User: The target is the Pasteurellaceae mRNA interferase RelE/StbE: MTYSLVLSSTFTKMFKRIDIRQGERILAFLLDNIDGCEDPRAHGKQLKGELRDKWSYRIGDYRVLASIDDGVVTVTATEVDHRKQVYKRR

The starting antibody Fv is: VH: EVQLVQSGAEVKKPGESLNISCKASGYNFTKNTTAWVRQLPGKGLEWMGIIYPEVGFIRYSPSFQGQVTISADKSISTAYLQWRSLKASDSAVYYCARRLRREKALDLWGRGTLVTVSS VL: QSVLTQPPSVSGAPGQRVTISCAGSSSNLGDDTKVYWYQQLPGTAPKLLIYGNDKRPSGVPDRFSGSKSGTSASLAITGLQAEDEADYYCQSYDGSLSLNLVFGTGTKVTVL

Modelled complex:
């Protein structure tokens, strides 16, 4: 059983603001490690509090927030930003 | 049918602009990456760049950065390779190829577009 | 941009085994990179022959095999046939990121 990666429109808009070298690292991580993986939770950490339904992946100083849906075997990357910025949203 | 259909051969003069196309069918173009590869007459394959249409990410080979523009139109599953001003040294065959997400192989190639630039 | 080095040509008689080397560096052909091979018949587009160092796509005969060791890779063709006369290219990616592709210099195989 392998998970499919989906990128949200919010992720896509945020990604465009990221420096091209860091963006390349973020995309490579997602495509190489998350898309098609058997255990998307092994690569990240579950968030706490109001974000406890989300997971976070670390790529250097950047974080990708994601939702994992076991029913449709999908990981949706919902947000990406610098670690000091990404957790300030709702 | 899974294929890449490239635009036809071009005969151009130095200084002219050119836009060649690569239309994908039979698979999800937006979710896969597309590479452009140049082959000079009698020479080997040179990677020019790659585009990931879903996020609009483009990586150029350093040798081609600033020399060409790679783009895509997701609504018609088409990738483009563009020149503002052709040189005689741009005479070559240009291939597009799909790169698989997981295997990372260039598993599907267009037939190539022959570009001839002469005075 | 770096390049992978291949011999310009190799030759063999029908039925023989030939090998094509592909030499790189730790950045473009190290432990974490994969090697791909392409066959280009005269006048045609390249075709994927080997992926992931040693795997064959459906339809590629098992007389084609790939291997990788250290910063080198090799393509072997056993039972050489006239239709194997073509150019062969290895390909990897440069650095830690799989989005920066690099091709080998190419090898012409001649069947004697």
């Amino acid at each position: 059983m392998t998970y499919s990666l989906v990128l949200s429109s919010t992720f896509t808009k945020m990604f465009k603001r990221i420096d091209i070298r860091q963006g390349e690292r973020i995309l490579a991580f997602l495509l190489d490690n998350i898309d098609g993986c058997e255990d998307p939770r092994a690569h990240g950490k579950q968030l706490k509090g109001e974000l406890r339904d989300k997971w976070s992946y670390r790529i250097g100083d950047y974080r990708v927030l994601a939702s994992i849906d076991d029913g449709v075997v999908t990981v949706t990357a919902t947000e990406v930003d610098h670690r000091k910025q990404v957790y300030k949203r709702r | 049918e899974v294929q890449l259909v490239q635009s036809g051969a071009e005969v151009k003069k130095p200084g002219e602009s050119l836009n060649i196309s690569c239309k994908a069918s039979g698979y999800n173009f937006t979710k896969n990456t597309t590479a452009w590869v140049r082959q000079l007459p009698g020479k080997g394959l040179e990677w020019m760049g790659i585009i990931y249409p879903e996020v609009g990410f483009i990586r150029y080979s350093p040798s081609f950065q600033g020399q060409v523009t790679i783009s895509a139109d997701k609504s018609i599953s088409t990738a483009y390779l563009q020149w503002r001003s052709l040189k005689a040294s741009d005479s070559a065959v240009y291939y597009c190829a799909r790169r698989l997400r997981r295997e990372k192989a260039l598993d599907l190639w267009g037939r190539g577009t022959l570009v001839t630039v002469s005075s | 941009q770096s390049v992978l080095t291949q011999p310009p040509s190799v030759s063999g008689a029908p039925g023989q085994r030939v090998t094509i080397s592909c030499a790189g560096s730790s950045s473009n052909l190290g432990d974490d990179t994969k090697v791909y091979w392409y066959q280009q018949l005269p006048g045609t587009a390249p075709k994927l022959l080997i992926y992931g160092n040693d795997k064959r796509p459906s339809g590629v005969p098992d007389r084609f095999s790939g291997s990788k060791s250290g910063t080198s890779a090799s393509l072997a063709i056993t039972g050489l046939q006239a239709e194997d006369e073509a150019d062969y290219y290895c390909q990897s990616y440069d650095g830690s990121l799989s989005l920066n592709l690099v091709f080998g210099t190419g090898t012409k195989v001649t069947v004697l």

Where do they meet?

Expert: On a largely helical surface. Heavy-chain CDR-H2 covers a hydrophobic patch of target Leu7, Phe15, Ile20, Leu27 and Leu31, with light-chain CDR-L3 alongside. Target Glu24, Asp32 and Asp35 form salt bridges with the heavy chain.

Antibody residues are marked HC or LC, unmarked residues are the target's, and numbering is sequential along each chain. All structures and outcomes here are computed predictions, with no binding measurements behind them.

User: What does HC Glu54Leu/Val55Ala/Arg101Thr do?

Expert: HC Glu54 touches Leu7, HC Val55 meets Phe15 and Leu27, and HC Arg101 pairs with Asp35. The model finds the variant far less likely to bind. It cannot be placed reliably; lost packing and lost charge may both contribute.

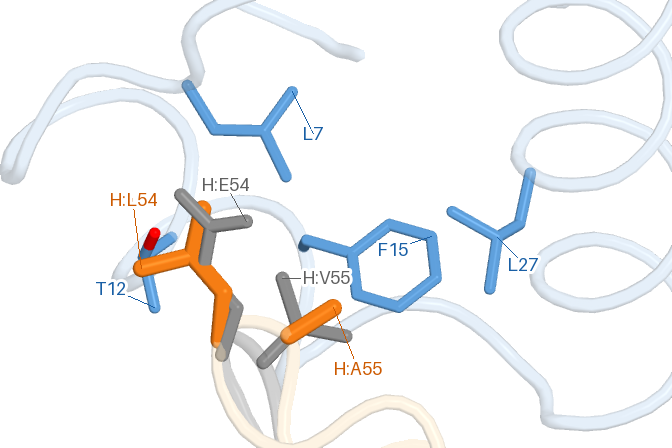
HC Glu54Leu/Val55Ala near Leu7, Phe15 and Leu27, with old side chains gray, new ones orange and target residues blue. These views use one predicted model apiece and draw its polar contacts as dashes; the text goes by what most predictions agree on, which may be fewer bonds.

User: And LC Leu97Ser?

Expert: The leucine lies against Glu24 and Arg25. Predicted binding becomes more likely, making this the baseline. Serine hydrogen-bonds to Glu24, probably suiting this charged edge better. LC Leu99 gains contact with Leu27, though HC Arg102 loses its Asp35 salt bridge.

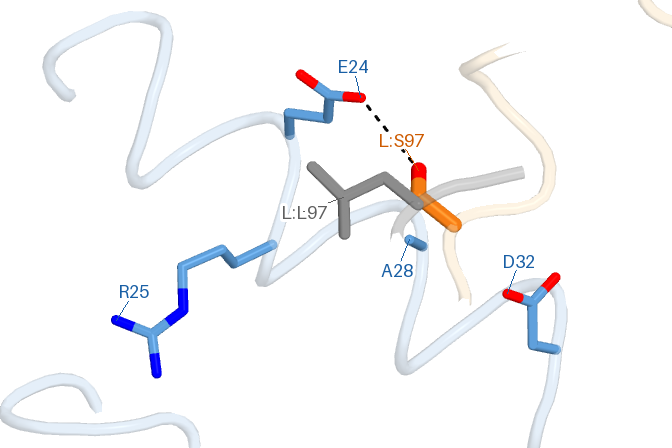
LC Leu97Ser beside Glu24 and Arg25.

User: What about HC Arg102Lys?

Expert: The arginine rests on Gly36. By the model, lysine makes binding less likely. It finds no lasting contact, perhaps lacking arginine's reach and broad guanidinium group.

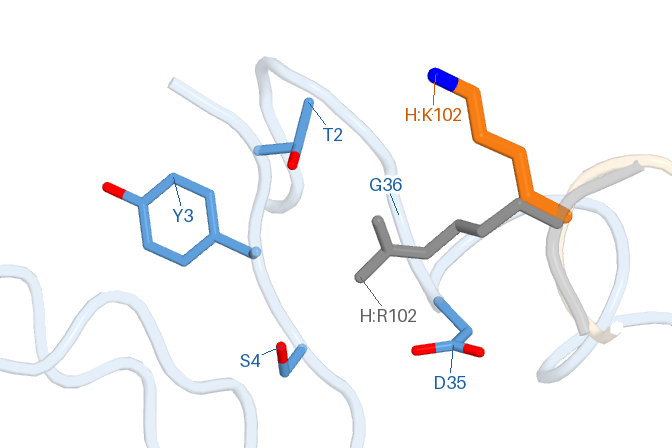
HC Arg102Lys near Asp35 and Gly36.

User: How does HC Val55Leu/Arg99Leu fare?

Expert: HC Val55 touches Phe15 and Leu27, while HC Arg99 grazes Leu31. The pair is predicted more likely to bind and becomes the baseline. HC Leu55 adds Leu7, Phe11 and Thr12; HC Leu99 has no stable partner. HC Arg102 regains its salt bridge, and LC Ser97 loses its hydrogen bond. Fuller hydrophobic packing is a plausible cause, though neither substitution is isolated.

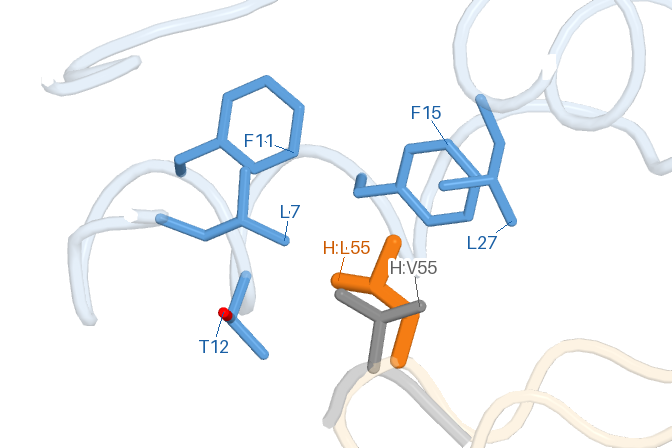
HC Val55Leu among Leu7, Phe11, Thr12, Phe15 and Leu27.

User: What of HC Glu54Gly/Lys104Arg with LC Asp54Asn?

Expert: HC Glu54 touches Leu7, HC Lys104 bonds to Asp32 and the Leu31 backbone, and LC Asp54 has no regular contact. Modelled binding is far less likely. The antibody shifts, HC Gly54 and HC Arg104 only brush the target, and HC Arg102 leaves Asp35. Weaker charge pairing may contribute.

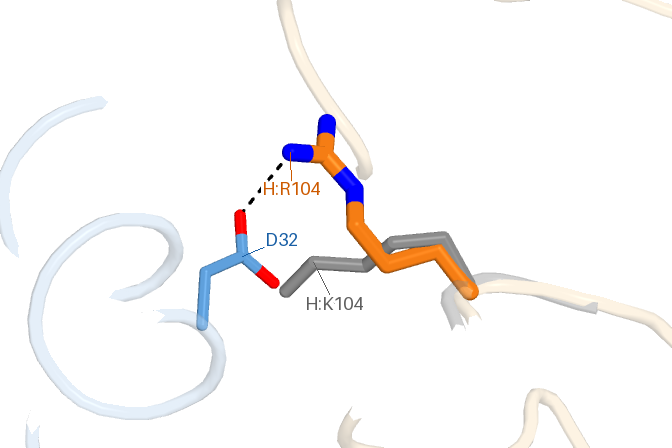
HC Lys104Arg near Asp32, with the old binder superimposed on the new pose.

User: And LC Leu29Ile?

Expert: This CDR-L1 leucine makes no consistent target contact. The predicted chance of binding is essentially unchanged, so the baseline stays. Isoleucine makes none either, which probably explains it.

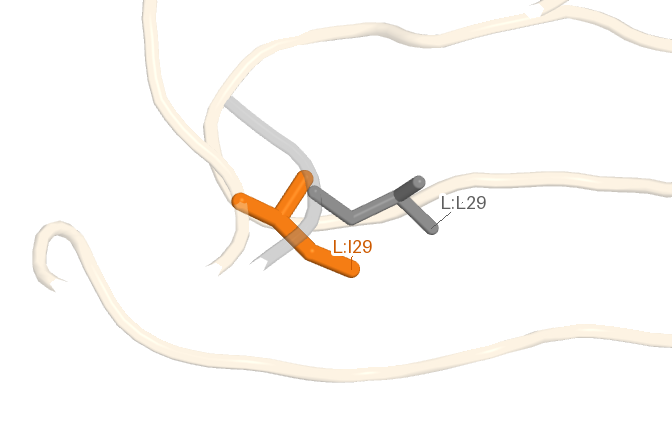
LC Leu29Ile, with no target residue close enough to draw.

User: What about HC Thr33Leu with LC Leu99Phe?

Expert: HC Thr33 lacks a steady partner; LC Leu99 lies against Glu24, Leu27 and Ala28. The model rates binding about as likely, and neither is kept. Phenylalanine adds Leu31, which the new leucine skims. Hydrogen bonds to Leu31 and Asp32 disappear while one to Glu24 returns, so gains and losses may cancel.

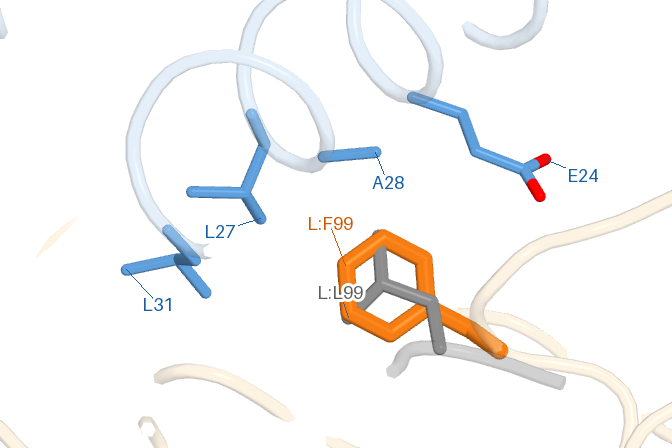
LC Leu99Phe with Glu24, Leu27, Ala28 and Leu31.

User: And HC Thr33Leu alone?

Expert: Replacing this unengaged CDR-H1 threonine leaves predicted binding about level and the baseline in place. Leucine just reaches Leu31, apparently too lightly to matter.

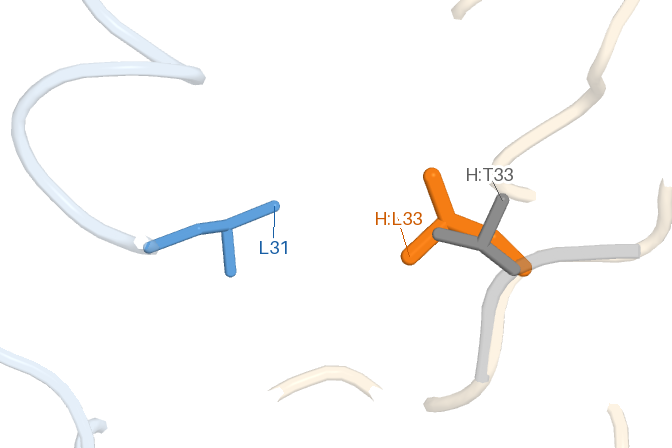
HC Thr33Leu near Leu31.

User: What does HC Lys104Arg do alone?

Expert: Lysine holds both Asp32 and the Leu31 backbone. With arginine, the antibody is predicted less likely to bind. It merely grazes Asp32, suggesting that lysine's compact tip fits better in this baseline, despite new hydrogen bonds elsewhere.

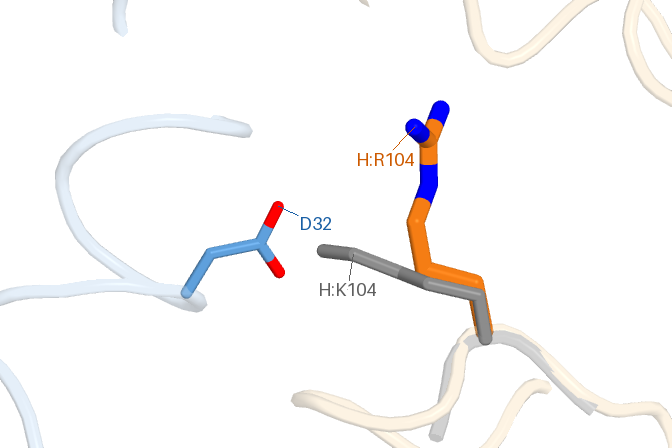
HC Lys104Arg beside Asp32, with the old binder overlaid on the new pose.

User: How about HC Leu55Arg/Arg101Ala?

Expert: HC Leu55 sits in the hydrophobic patch, and HC Arg101 pairs with Asp35. The computed likelihood of binding drops sharply. No dependable pose emerges; burying a charge and removing a salt bridge could each be costly.

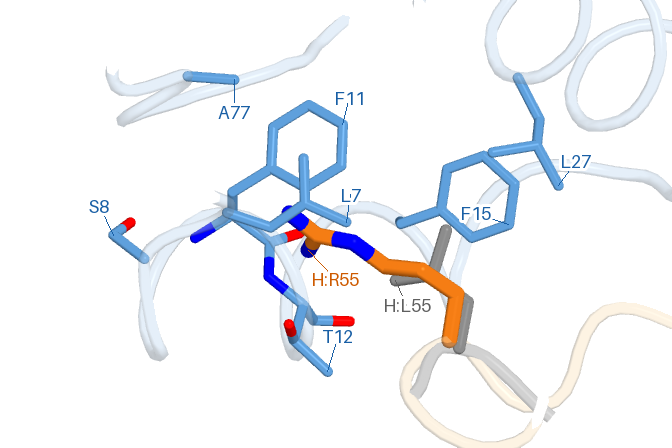
HC Leu55Arg near Leu7, Phe11 and Phe15, with the variant overlaid on the earlier pose.

User: And HC Phe57Tyr/Arg101Gln with LC Ser97Ile?

Expert: HC Phe57 contacts Phe15, Ile20, Glu24 and Leu27, HC Arg101 pairs with Asp35, and LC Ser97 brushes Ala28 and Asp32. Binding is much less likely in the model. The placement is too uncertain for contacts to explain why, though lost charge is again a candidate.

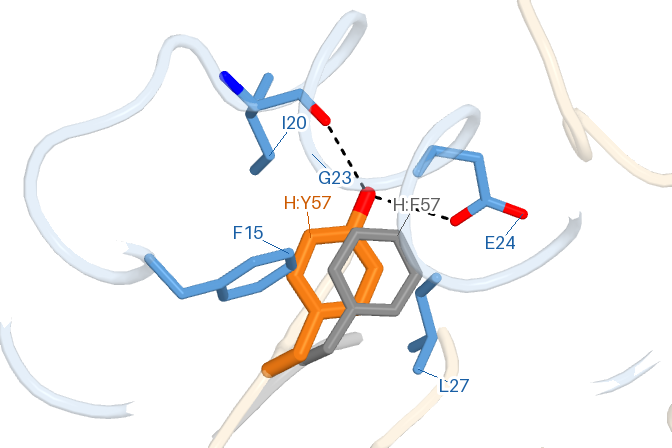
HC Phe57Tyr near Phe15, Ile20, Glu24 and Leu27.

User: What about HC Lys104Arg with LC Ser96Thr?

Expert: The lysine bonds to Leu31 and Asp32, and the serine lightly touches Asp32. This trial comes out less likely to bind, by the model. HC Arg104 keeps the salt bridge but not the backbone bond, threonine disengages, and HC Arg102 loses Asp35. Those polar losses may be responsible.

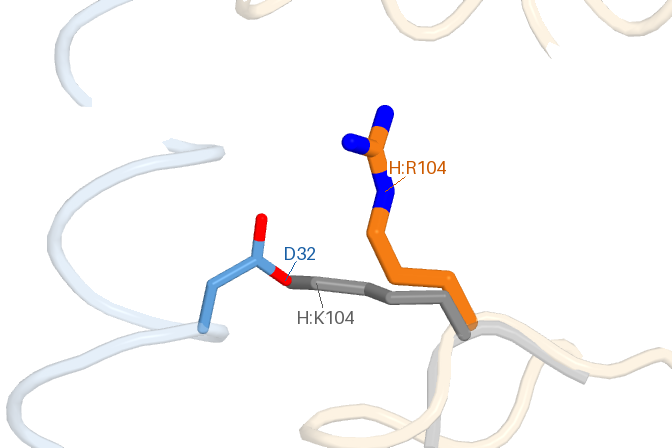
HC Lys104Arg and Asp32, with the old binder aligned to the new pose.

User: And LC Ser96Tyr/Leu99Ile?

Expert: LC Ser96 skims Asp32, while LC Leu99 covers Glu24, Leu27 and Ala28. The prediction makes binding far less likely. Tyrosine adds no contact, isoleucine retains only Glu24, and HC Phe57 loses Ile20, suggesting poorer hydrophobic packing.

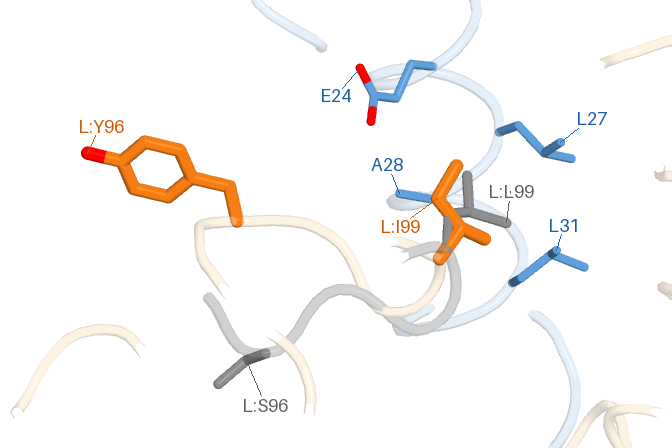
LC Ser96Tyr/Leu99Ile with Glu24, Leu27 and Ala28.

User: What happens with HC Ile58Phe?

Expert: This CDR-H2 isoleucine has only a glancing contact with Ile20. The variant is modelled as less likely to bind. Phenylalanine touches Ile20 just as lightly, so the contacts leave this unexplained.

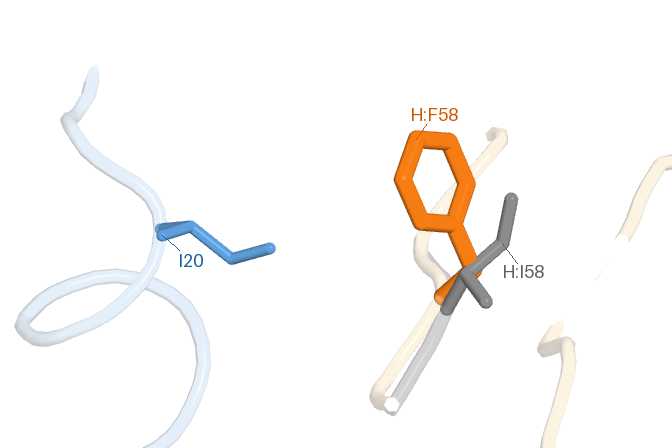
HC Ile58Phe near Ile20.

User: And HC Leu55Ile/Phe57Trp/Arg102Ser?

Expert: The first two cover the hydrophobic patch, while HC Arg102 engages Ser4, Asp35 and Gly36. Predicted binding becomes much less likely. Tryptophan keeps the same partners, but isoleucine misses Phe11, serine holds nothing steadily, and HC Lys104 loses both bonds. The damage may be shared.

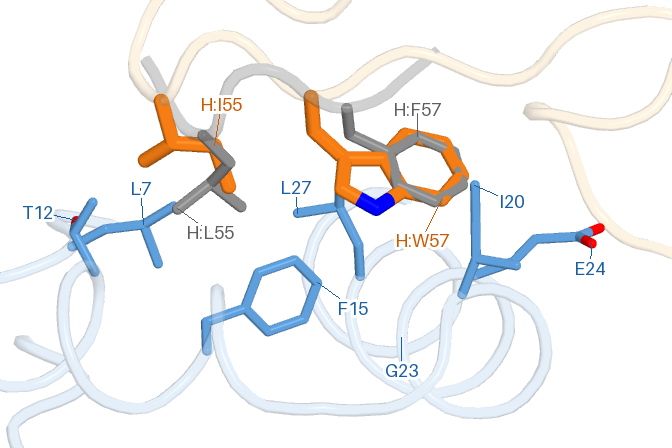
HC Leu55Ile/Phe57Trp near Leu7, Phe15, Ile20 and Leu27.

User: What of HC Asn32Arg/Lys104Arg with LC Leu99Phe?

Expert: HC Asn32 has no stable contact, HC Lys104 bonds to Leu31 and Asp32, and LC Leu99 meets Glu24, Leu27 and Ala28. The model finds this combination more likely to bind, and it becomes the baseline.

LC Phe99 keeps those partners and adds a backbone hydrogen bond to Glu24. HC Arg104 pairs with Asp32, while HC Arg32 stays unengaged. HC Lys31 and HC Arg102 gain bonds to the Leu5 and Asp32 backbones, though HC Leu55 loses Leu27. Since HC Lys104Arg alone is unfavorable, its effect seems to depend on the accompanying substitutions.

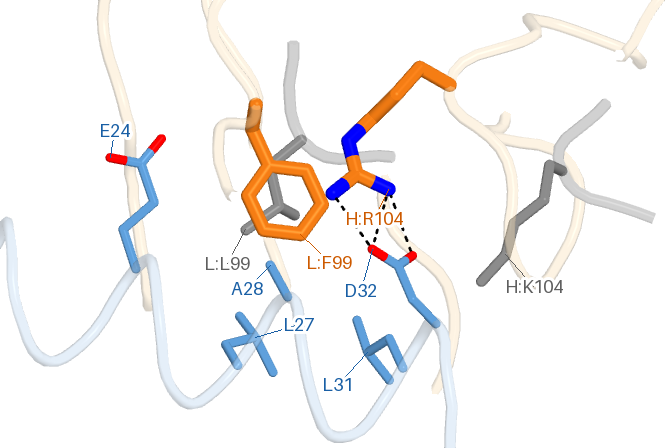
LC Leu99Phe and HC Lys104Arg with Glu24, Leu27, Ala28 and Asp32.

User: How does HC Lys31Gln/Arg101Ile fare?

Expert: HC Lys31 bonds to the Leu5 backbone, and HC Arg101 pairs with Asp35. Binding is predicted to be far less likely. Glutamine only brushes Leu5, and isoleucine settles against Leu31, probably a poor exchange for two polar links.

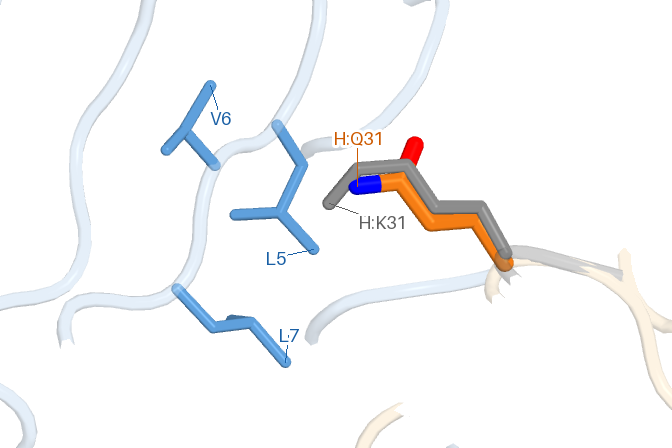
HC Lys31Gln near Leu5, Val6 and Leu7.

User: And HC Tyr52Trp?

Expert: The tyrosine rests on Leu27 and Leu31. Tryptophan makes binding much less likely, by the model. It keeps both partners, but hydrogen bonds elsewhere rearrange, including the loss of HC Lys31's to Leu5. The larger ring may disturb the fit, though the contacts do not clearly explain so large a drop.

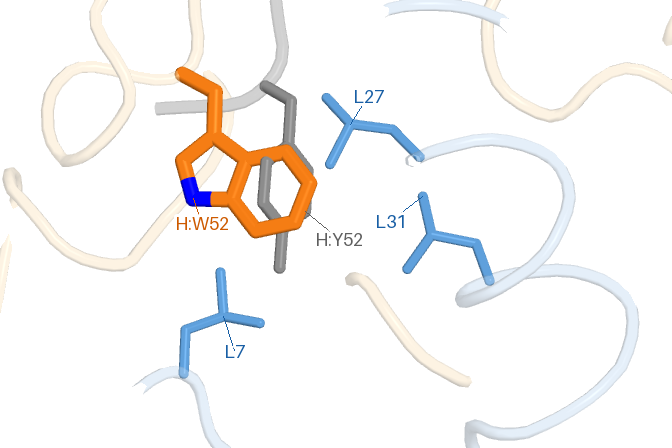
HC Tyr52Trp with Leu7, Leu27 and Leu31.

User: Which design is best overall?

Expert: The one carrying HC Asn32Arg/Val55Leu/Arg99Leu/Lys104Arg and LC Leu97Ser/Leu99Phe. It is predicted far more likely to bind than the start, with a confidently modelled interface.

Its sequence is: VH: EVQLVQSGAEVKKPGESLNISCKASGYNFTKRTTAWVRQLPGKGLEWMGIIYPELGFIRYSPSFQGQVTISADKSISTAYLQWRSLKASDSAVYYCARLLRRERALDLWGRGTLVTVSS VL: QSVLTQPPSVSGAPGQRVTISCAGSSSNLGDDTKVYWYQQLPGTAPKLLIYGNDKRPSGVPDRFSGSKSGTSASLAITGLQAEDEADYYCQSYDGSSSFNLVFGTGTKVTVL

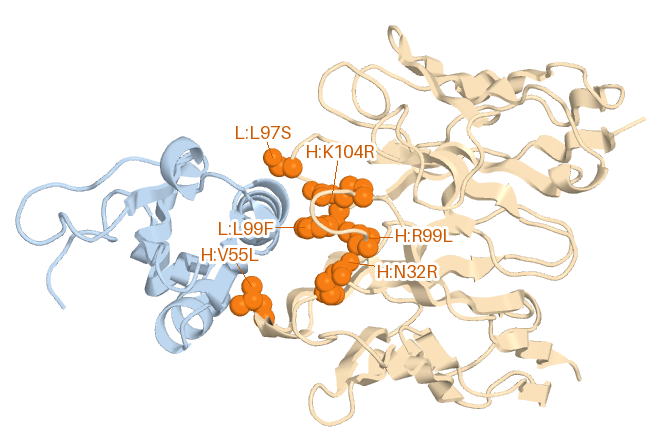
The final complex, with the target pale blue, the binder pale orange and substituted side chains as orange spheres.

User: What does this target want from a binder?

Expert: The predictions favor a hydrophobic center ringed by positive charge. HC Tyr52, HC Leu55 and HC Phe57 cover the nonpolar patch, with HC Glu54 against Leu7. Beside them, LC position 99 suits leucine or phenylalanine, and LC position 97 prefers small, polar serine to leucine.

Around that center, HC Arg59 pairs with Glu24, HC Arg101 with Asp35, and a basic residue at HC position 104 with Asp32, although arginine there is favored only in combination. HC Lys31 and HC Arg102 hydrogen-bond to the target's backbone.

The predictions disfavor tryptophan at HC position 52, phenylalanine at HC position 58 and shortening HC Arg102. Every variant replacing HC Arg101 also fares far worse, though each carries other substitutions too.